The target is thioredoxin from Ignavibacteriota: MKLTAIKDSEFEREVLNAGGLVIANLWAPWSRPSRIALSILEQIGDRHAADLKIVTVNVDKNEKTAKDFGVNKIPTLLFFEGGKLVDRAHGISSLKYLEARINLLISAPASPAMIPQFQSP

The starting antibody Fv, with VH and VL each numbered sequentially: VH: EVKLQESGPSLVKPSQTLSLTCSVTGDSITNQHWSWIRQFPGNRLEYMGFVLYDGTTGYNPSLKSRISITRDTSKNQYYLDLNSVTTEDTAVYYCANDGGDYWGQGTTVTVSS VL: DIELTQSPATLSVTPGNSVSISCRASQSLYSYDGIYMFFWYQQKSHESPRLLIKYATTLESGIPSRFSGSGSGTDFTLSINSVETEDLAVYFCQQSDSKSVTFGGGTKLEIK

Predicted starting complex, target first:
Amino acid sequence: MKLTAIKDSEFEREVLNAGGLVIANLWAPWSRPSRIALSILEQIGDRHAADLKIVTVNVDKNEKTAKDFGVNKIPTLLFFEGGKLVDRAHGISSLKYLEARINLLISAPASPAMIPQFQSP
Amino acid sequence: EVKLQESGPSLVKPSQTLSLTCSVTGDSITNQHWSWIRQFPGNRLEYMGFVLYDGTTGYNPSLKSRISITRDTSKNQYYLDLNSVTTEDTAVYYCANDGGDYWGQGTTVTVSS
Amino acid sequence: DIELTQSPATLSVTPGNSVSISCRASQSLYSYDGIYMFFWYQQKSHESPRLLIKYATTLESGIPSRFSGSGSGTDFTLSINSVETEDLAVYFCQQSDSKSVTFGGGTKLEIK
């Protein structure tokens, strides 16, 4: 699955205003660790296309996003759920557990205690 | 300026392990990614594998069962071990950075009885 | 695995003329945000390979401007405009995707 490249100007629409789980991959083409992570994310996108949106942000062309989230090492994955940053991972060593992290976030049940209900007679 | 230099034996017997060292000067090996490449008689080049800035490795599948790339950051060196060599492993062995802009001079290794 | 096929295997050229060397990939190469991890090297007798062109089209620092690279997808070309006697060498293409790194078989440029 080819991942969608986005610009700083598209980040709000494509990530923050998207529903569900979104992974933003901050990367650069010259970085082999970034290219390895990209390949892993493409495979994950193939397996999770219905449940997961993955976008890429080239940090050489999109400095605002990297600055806004304090990203100074690449690759860095930012995990958003319902537009809120819920996790981050950077470097190759953190990618060993990437699919386990995604599966945990996809499988997380709704929190029923957060849904108010009126009692019935 | 980054400089790379290969060292190790020039003659290895079949079935033994070929062990080479790449010494890097001019930068820390933790600041880049590094590779081993070999060149057979007749000029054919083969990429053998890499070690990344954090020690993560990747290998050419044709060599995966026989190859190991390691490093010692305190010595600023990285290493090639190739097990169970045959005469077909006779080549010039190069170390290089992963971007390909710095190469060692190469070391000729002959595998022969 | 991606195979790279270079053609021709050998060129013989008079100084001052221009040449092109072709490298064809067995499948379309990955484009990393419009950039191919595709490289051209020059290797003179008894020397290590020397990087000429990176990312298919970008001239490496210190390389004469008579060298240029072009191409996309499966078809890549190294061009040498107004060949000089010092250009006698074997030329190699290389691709580097996330799964493999492979070289072309080389093109020997002879100056005559």

All structures and binding outcomes here are computed predictions, not measurements.

Trial 1. Would VL Asp33→Glu/Ser96→Asp/Lys99→Tyr help or hurt the interaction with the target?

Result: Neither, really, in the prediction, so the starting design remains the template, the best design so far. VL Glu33 keeps the salt bridge to target Lys61, Asp96 replaces a hydrogen bond with salt bridges to target Arg32 and Arg35, and Tyr99 grazes target Ile36. The pose shifts and packing against Lys61 is lost, perhaps offsetting the new charge pairs.

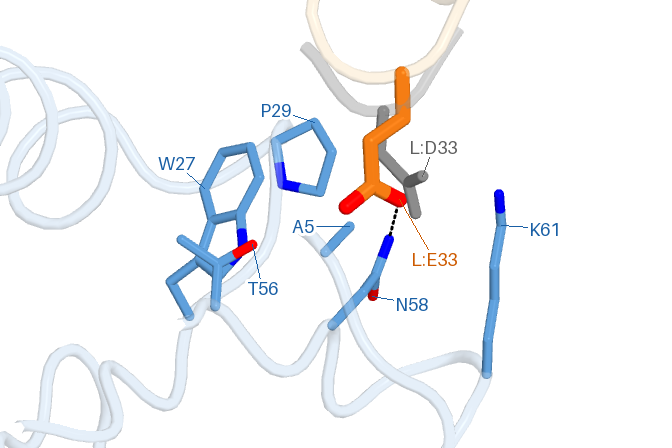
VL Asp33→Glu, old side chain gray and new orange, with target residues including Trp27, Asn58 and Lys61 in blue. Only one of the repeated predictions is pictured each time, with dashes for its possible hydrogen bonds; the description keeps to bonds found in a majority of the models.

Trial 2. Would you expect VH His33→Ser with VL Tyr32→Phe to destabilise the complex?

Result: Yes, it is predicted to be less stable. The small VH Ser33 hardly reaches target Pro33, and VL Phe32 loses target Pro29. As the pose shifts, new hydrogen bonds form, but the one between VL Asp33 and target Asn58 breaks.

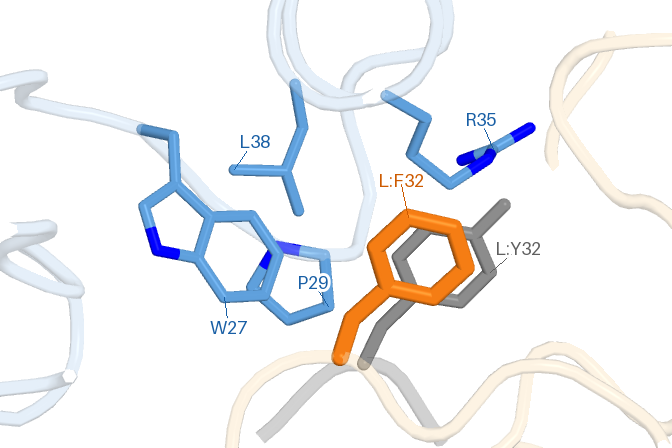
VL Tyr32→Phe beside target Trp27, Pro29, Arg35 and Leu38.

Trial 3. Does VL Tyr32→Asp/Asp33→Tyr compromise binding relative to the template?

Result: Yes, predicted binding suffers greatly, and no reliable pose emerges. The swap removes a ring lying against target Trp27 and Leu38 and moves the acid that paired with target Lys61, plausibly mismatching both sites.

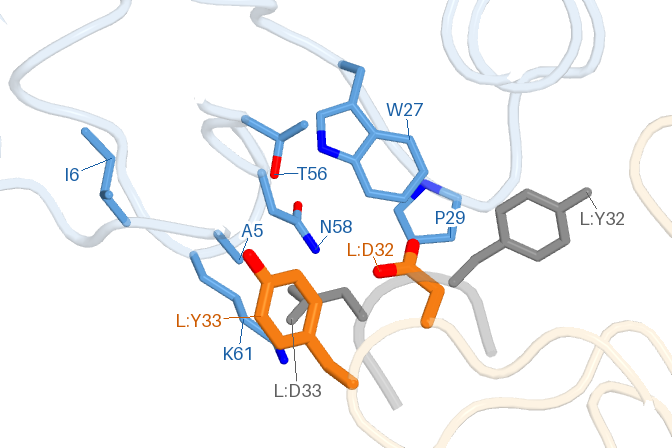
VL Tyr32→Asp/Asp33→Tyr overlaid on the template pose, near target Trp27, Asn58 and Lys61.

Trial 4. Does VH Tyr53→Ile with VL Tyr30→Trp make a better binder than the template?

Result: No, it is modelled as far poorer, with an uncertain pose. VH Tyr53 rested on target Pro33, and VL Tyr30 hydrogen-bonded to target Glu42. Losing the first ring or the second's hydroxyl may be responsible.

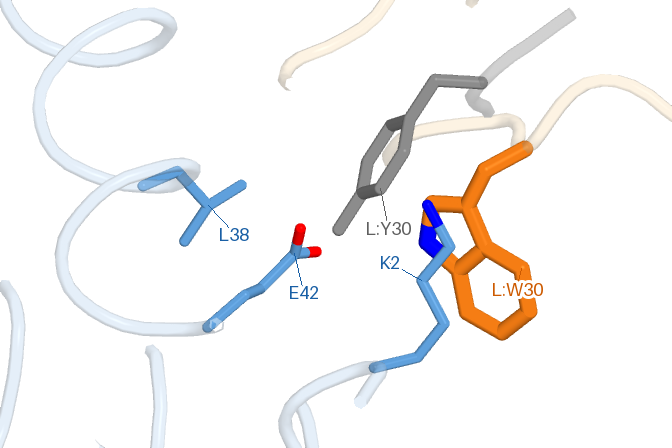
VL Tyr30→Trp beside target Lys2, Leu38 and Glu42.

Trial 5. What does VH Thr30→Lys with VL Tyr32→His/Ser96→Asp do to affinity?

Result: It raises predicted affinity, and this design becomes the template. In a shifted pose, VL His32 keeps target Trp27 and Leu38, trades Pro29 and Arg35 for Leu3, and hydrogen-bonds to Thr56. VL Asp96 pairs with target Arg32 and Arg35, while VH Lys30 makes no lasting contact. Those salt bridges brought no net gain in trial 1, so the compact, polar histidine may matter, though its effect is not isolated.

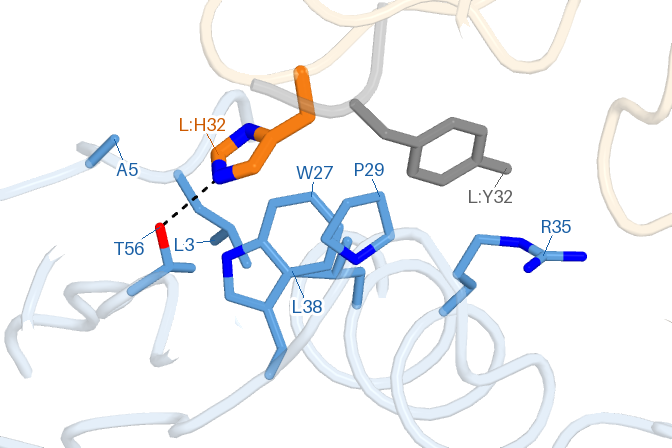
VL Tyr32→His among target Leu3, Trp27, Leu38 and Thr56.

Trial 6. Would VH Thr56→Val with VL Val101→Thr help or hurt the interaction?

Result: Hurt, according to the prediction. VH Val56 packs against target Ile92, which threonine only brushed, and VL residue 101 grazes target Arg32 either way. These contacts do not explain the decline.

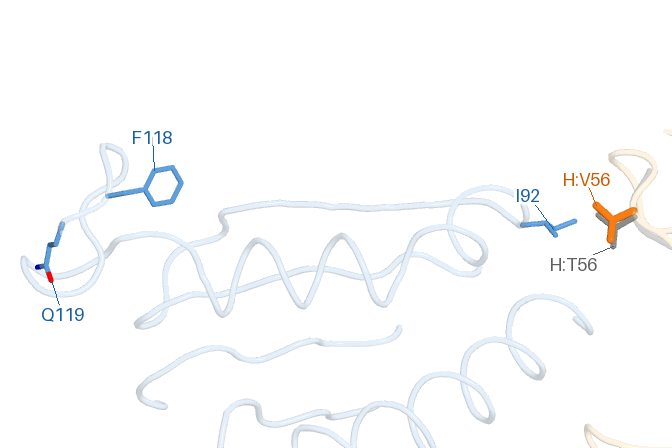
VH Thr56→Val near target Ile92, Phe118 and Gln119.

Trial 7. Would you expect VH Phe50→Asp with VL His32→Tyr/Asp33→Tyr to destabilise the complex?

Result: Yes, the predicted destabilisation is large. VH Asp50 gains a salt bridge to target Arg32, but VH Asp98 loses its own as the pose shifts. The VL tyrosines find other contacts while giving up the bonds to target Thr56 and Lys61. The new contacts apparently cannot repay those they displace.

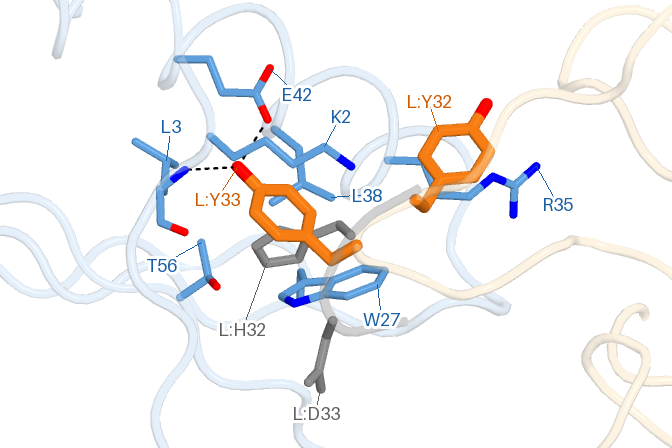
VL His32→Tyr/Asp33→Tyr among target Leu3, Trp27, Glu42 and Thr56.

Trial 8. Does VH His33→Trp/Leu52→Met/Thr57→Gln compromise binding?

Result: Yes, modelled binding weakens. VH Trp33 adds contact with target Ser31, and VH Gln57 stays out of steady contact. Target Arg32, however, loses both its packing with VH residue 52 and a hydrogen bond from VH Tyr47, suggesting that this arginine's surroundings matter.

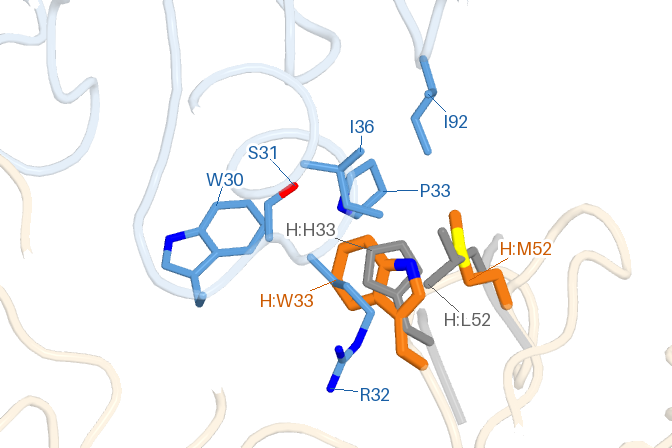
VH His33→Trp/Leu52→Met beside target Ser31, Arg32 and Pro33.

Trial 9. Is the VH Phe50→Leu/Thr57→Ser version a better binder than the template?

Result: No, it is predicted to be much poorer and adopts a different pose. VH Leu50 meets target Trp30 and Arg35 instead of Arg32, and VH Ser57 skims target Pro29. Phenylalanine's flat face may support the arginine better than a branched chain can.

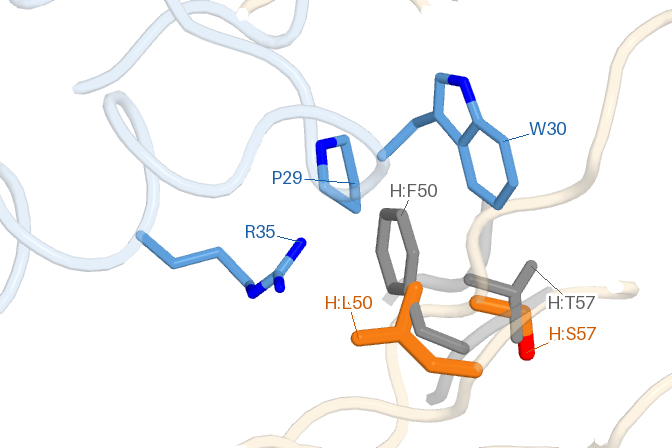
VH Phe50→Leu/Thr57→Ser near target Pro29, Trp30 and Arg35, with the template overlaid on the new pose.

Trial 10. What does VH His33→Ser/Gly99→Ala do to affinity?

Result: Computed affinity rises, and both changes enter the template. VH Ser33 largely releases target Pro33, VH Ala99 brushes target Trp30, and VH Tyr53 gains a hydrogen bond to the backbone of target Ile92. The smaller serine may let neighbours settle, but it also appeared in the poorer design of trial 2, so the accompanying residues seem to matter.

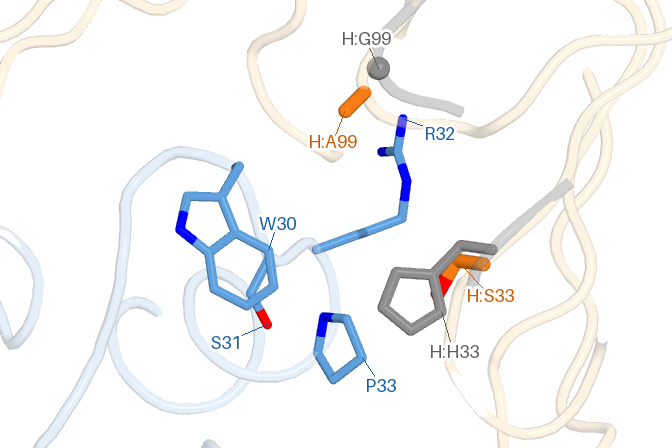
VH His33→Ser/Gly99→Ala beside target Trp30, Arg32 and Pro33.

Trial 11. Would VH Asp54→Thr with VL His32→Ile help or hurt the interaction?

Result: It is predicted to hurt badly. VH Thr54 loses contact with target Ile92, and VH Tyr53 loses its hydrogen bond there. VL Ile32 still touches target Trp27 and Leu38, but leaves Leu3 and has no polar group to bond with Thr56.

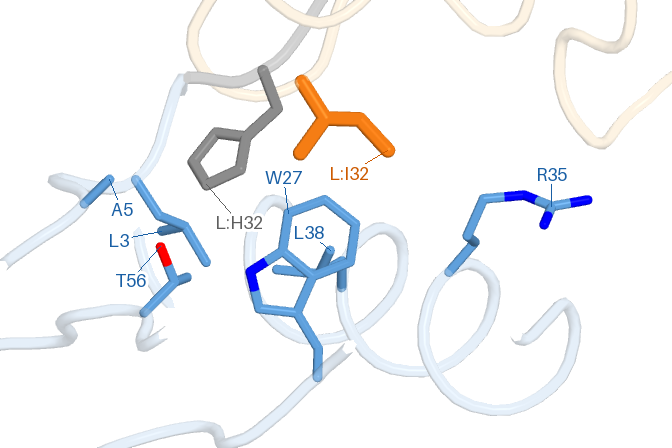
VL His32→Ile among target Leu3, Trp27, Leu38 and Thr56.

Trial 12. Would you expect VL Ser31→Gln/Asp33→Met/Met37→Asp to destabilise the complex?

Result: Yes, modelled stability falls sharply. The pose shifts, and VL Met33 spreads onto target Leu3, Trp27, Leu38 and Thr56, possibly crowding VL His32, which loses Leu3. VL Asp37 gains a salt bridge to target Arg35 but gives up Pro29. VL Gln31 makes no lasting contact.

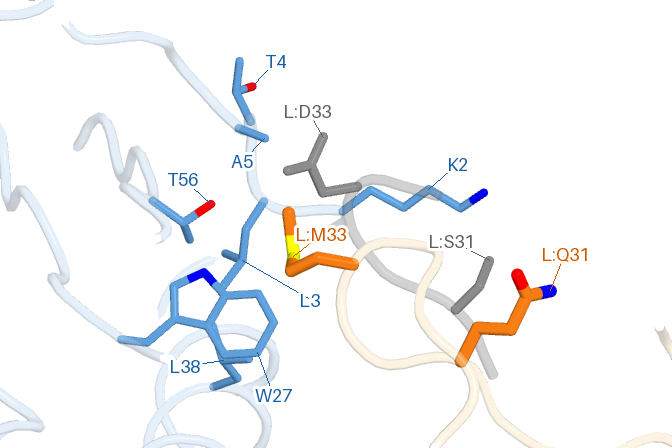
VL Ser31→Gln/Asp33→Met near target Leu3, Ala5, Trp27 and Thr56.

Trial 13. Does VH Phe50→Pro with VL Tyr55→Val/Ser98→Ala compromise binding?

Result: Yes, severely in the prediction, which yields no dependable pose. VH Phe50 supported target Arg32, while VL Tyr55 lay against target Pro29 and hydrogen-bonded to the Trp30 backbone. VL Ser98 made only glancing contact, so the lost rings are likelier causes.

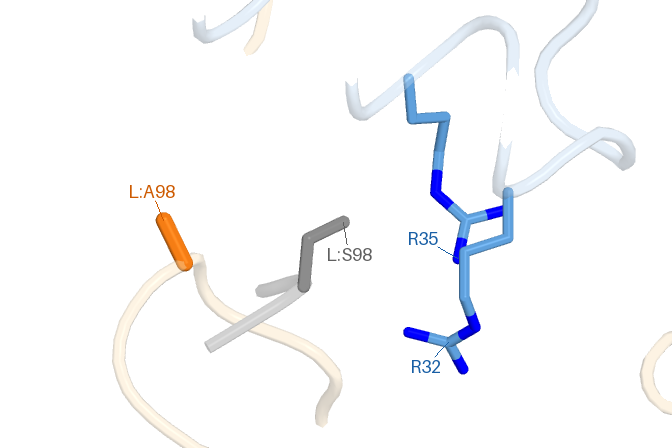
VL Ser98→Ala overlaid on the template pose, near target Arg32 and Arg35.

Trial 14. Does VH Asp54→Asn with VL Asp96→Thr make a better binder?

Result: No, predicted binding is far poorer, and the pose is unresolved. VH Asp54 touched target Ile92, and VL Asp96 paired with target Arg32 and Arg35. Neutral threonine cannot form those salt bridges, a plausible cause, although both acids disappear together.

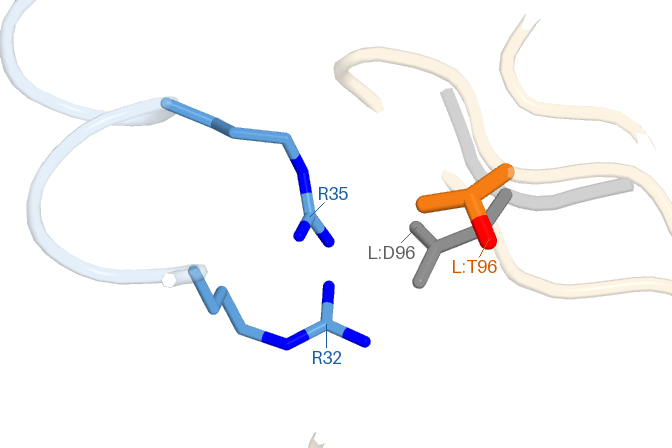
VL Asp96→Thr overlaid on the template pose, near target Arg32 and Arg35.

Trial 15. What does VL Ser31→Phe/Asp97→Leu do to affinity?

Result: It raises predicted affinity, and both changes are kept. Where serine made no steady contact, VL Phe31 lies against target Trp27, Arg35 and Leu38, probably burying more nonpolar surface. VL Leu97, like the aspartate before it, has no lasting target contact. VL Asp33 gains a backbone hydrogen bond to target Lys61, while VH Leu52 and Tyr53 shed some contacts.

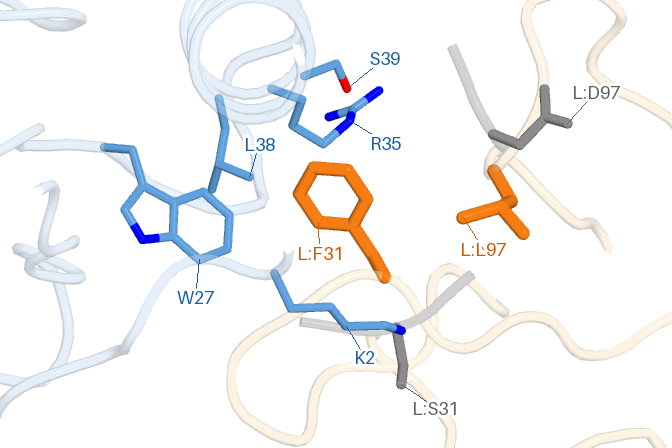
VL Ser31→Phe/Asp97→Leu with target Trp27, Arg35 and Leu38.

The best design overall, predicted to bind far better than the start, carries VH Thr30→Lys/His33→Ser/Gly99→Ala and VL Ser31→Phe/Tyr32→His/Ser96→Asp/Asp97→Leu: VH: EVKLQESGPSLVKPSQTLSLTCSVTGDSIKNQSWSWIRQFPGNRLEYMGFVLYDGTTGYNPSLKSRISITRDTSKNQYYLDLNSVTTEDTAVYYCANDAGDYWGQGTTVTVSS VL: DIELTQSPATLSVTPGNSVSISCRASQSLYFHDGIYMFFWYQQKSHESPRLLIKYATTLESGIPSRFSGSGSGTDFTLSINSVETEDLAVYFCQQDLSKSVTFGGGTKLEIK

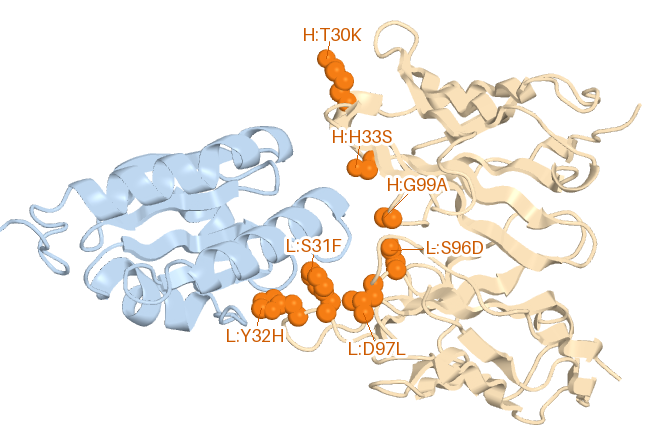
The final complex, target pale blue and binder pale orange, with changed side chains as orange spheres.

The predictions favor acids at VL 96, facing target Arg32 and Arg35, and at VH 98, facing Arg32, with VH Phe50 and Leu52 packed alongside. Around target Trp27 and Leu38 they favor an aromatic ring at VL 31 and a histidine at VL 32 that bonds to target Thr56, while VL Asp33 pairs with target Lys61. Tyrosines at VH 53 and VL 55 cover target Pro33 and Pro29, respectively.

Because changes always come in groups, these assignments are inferences. On that evidence, the predictions disfavor removing the VH Phe50 ring, neutralising VL Asp96, replacing VL His32, or putting a bulky uncharged side chain at VL 33.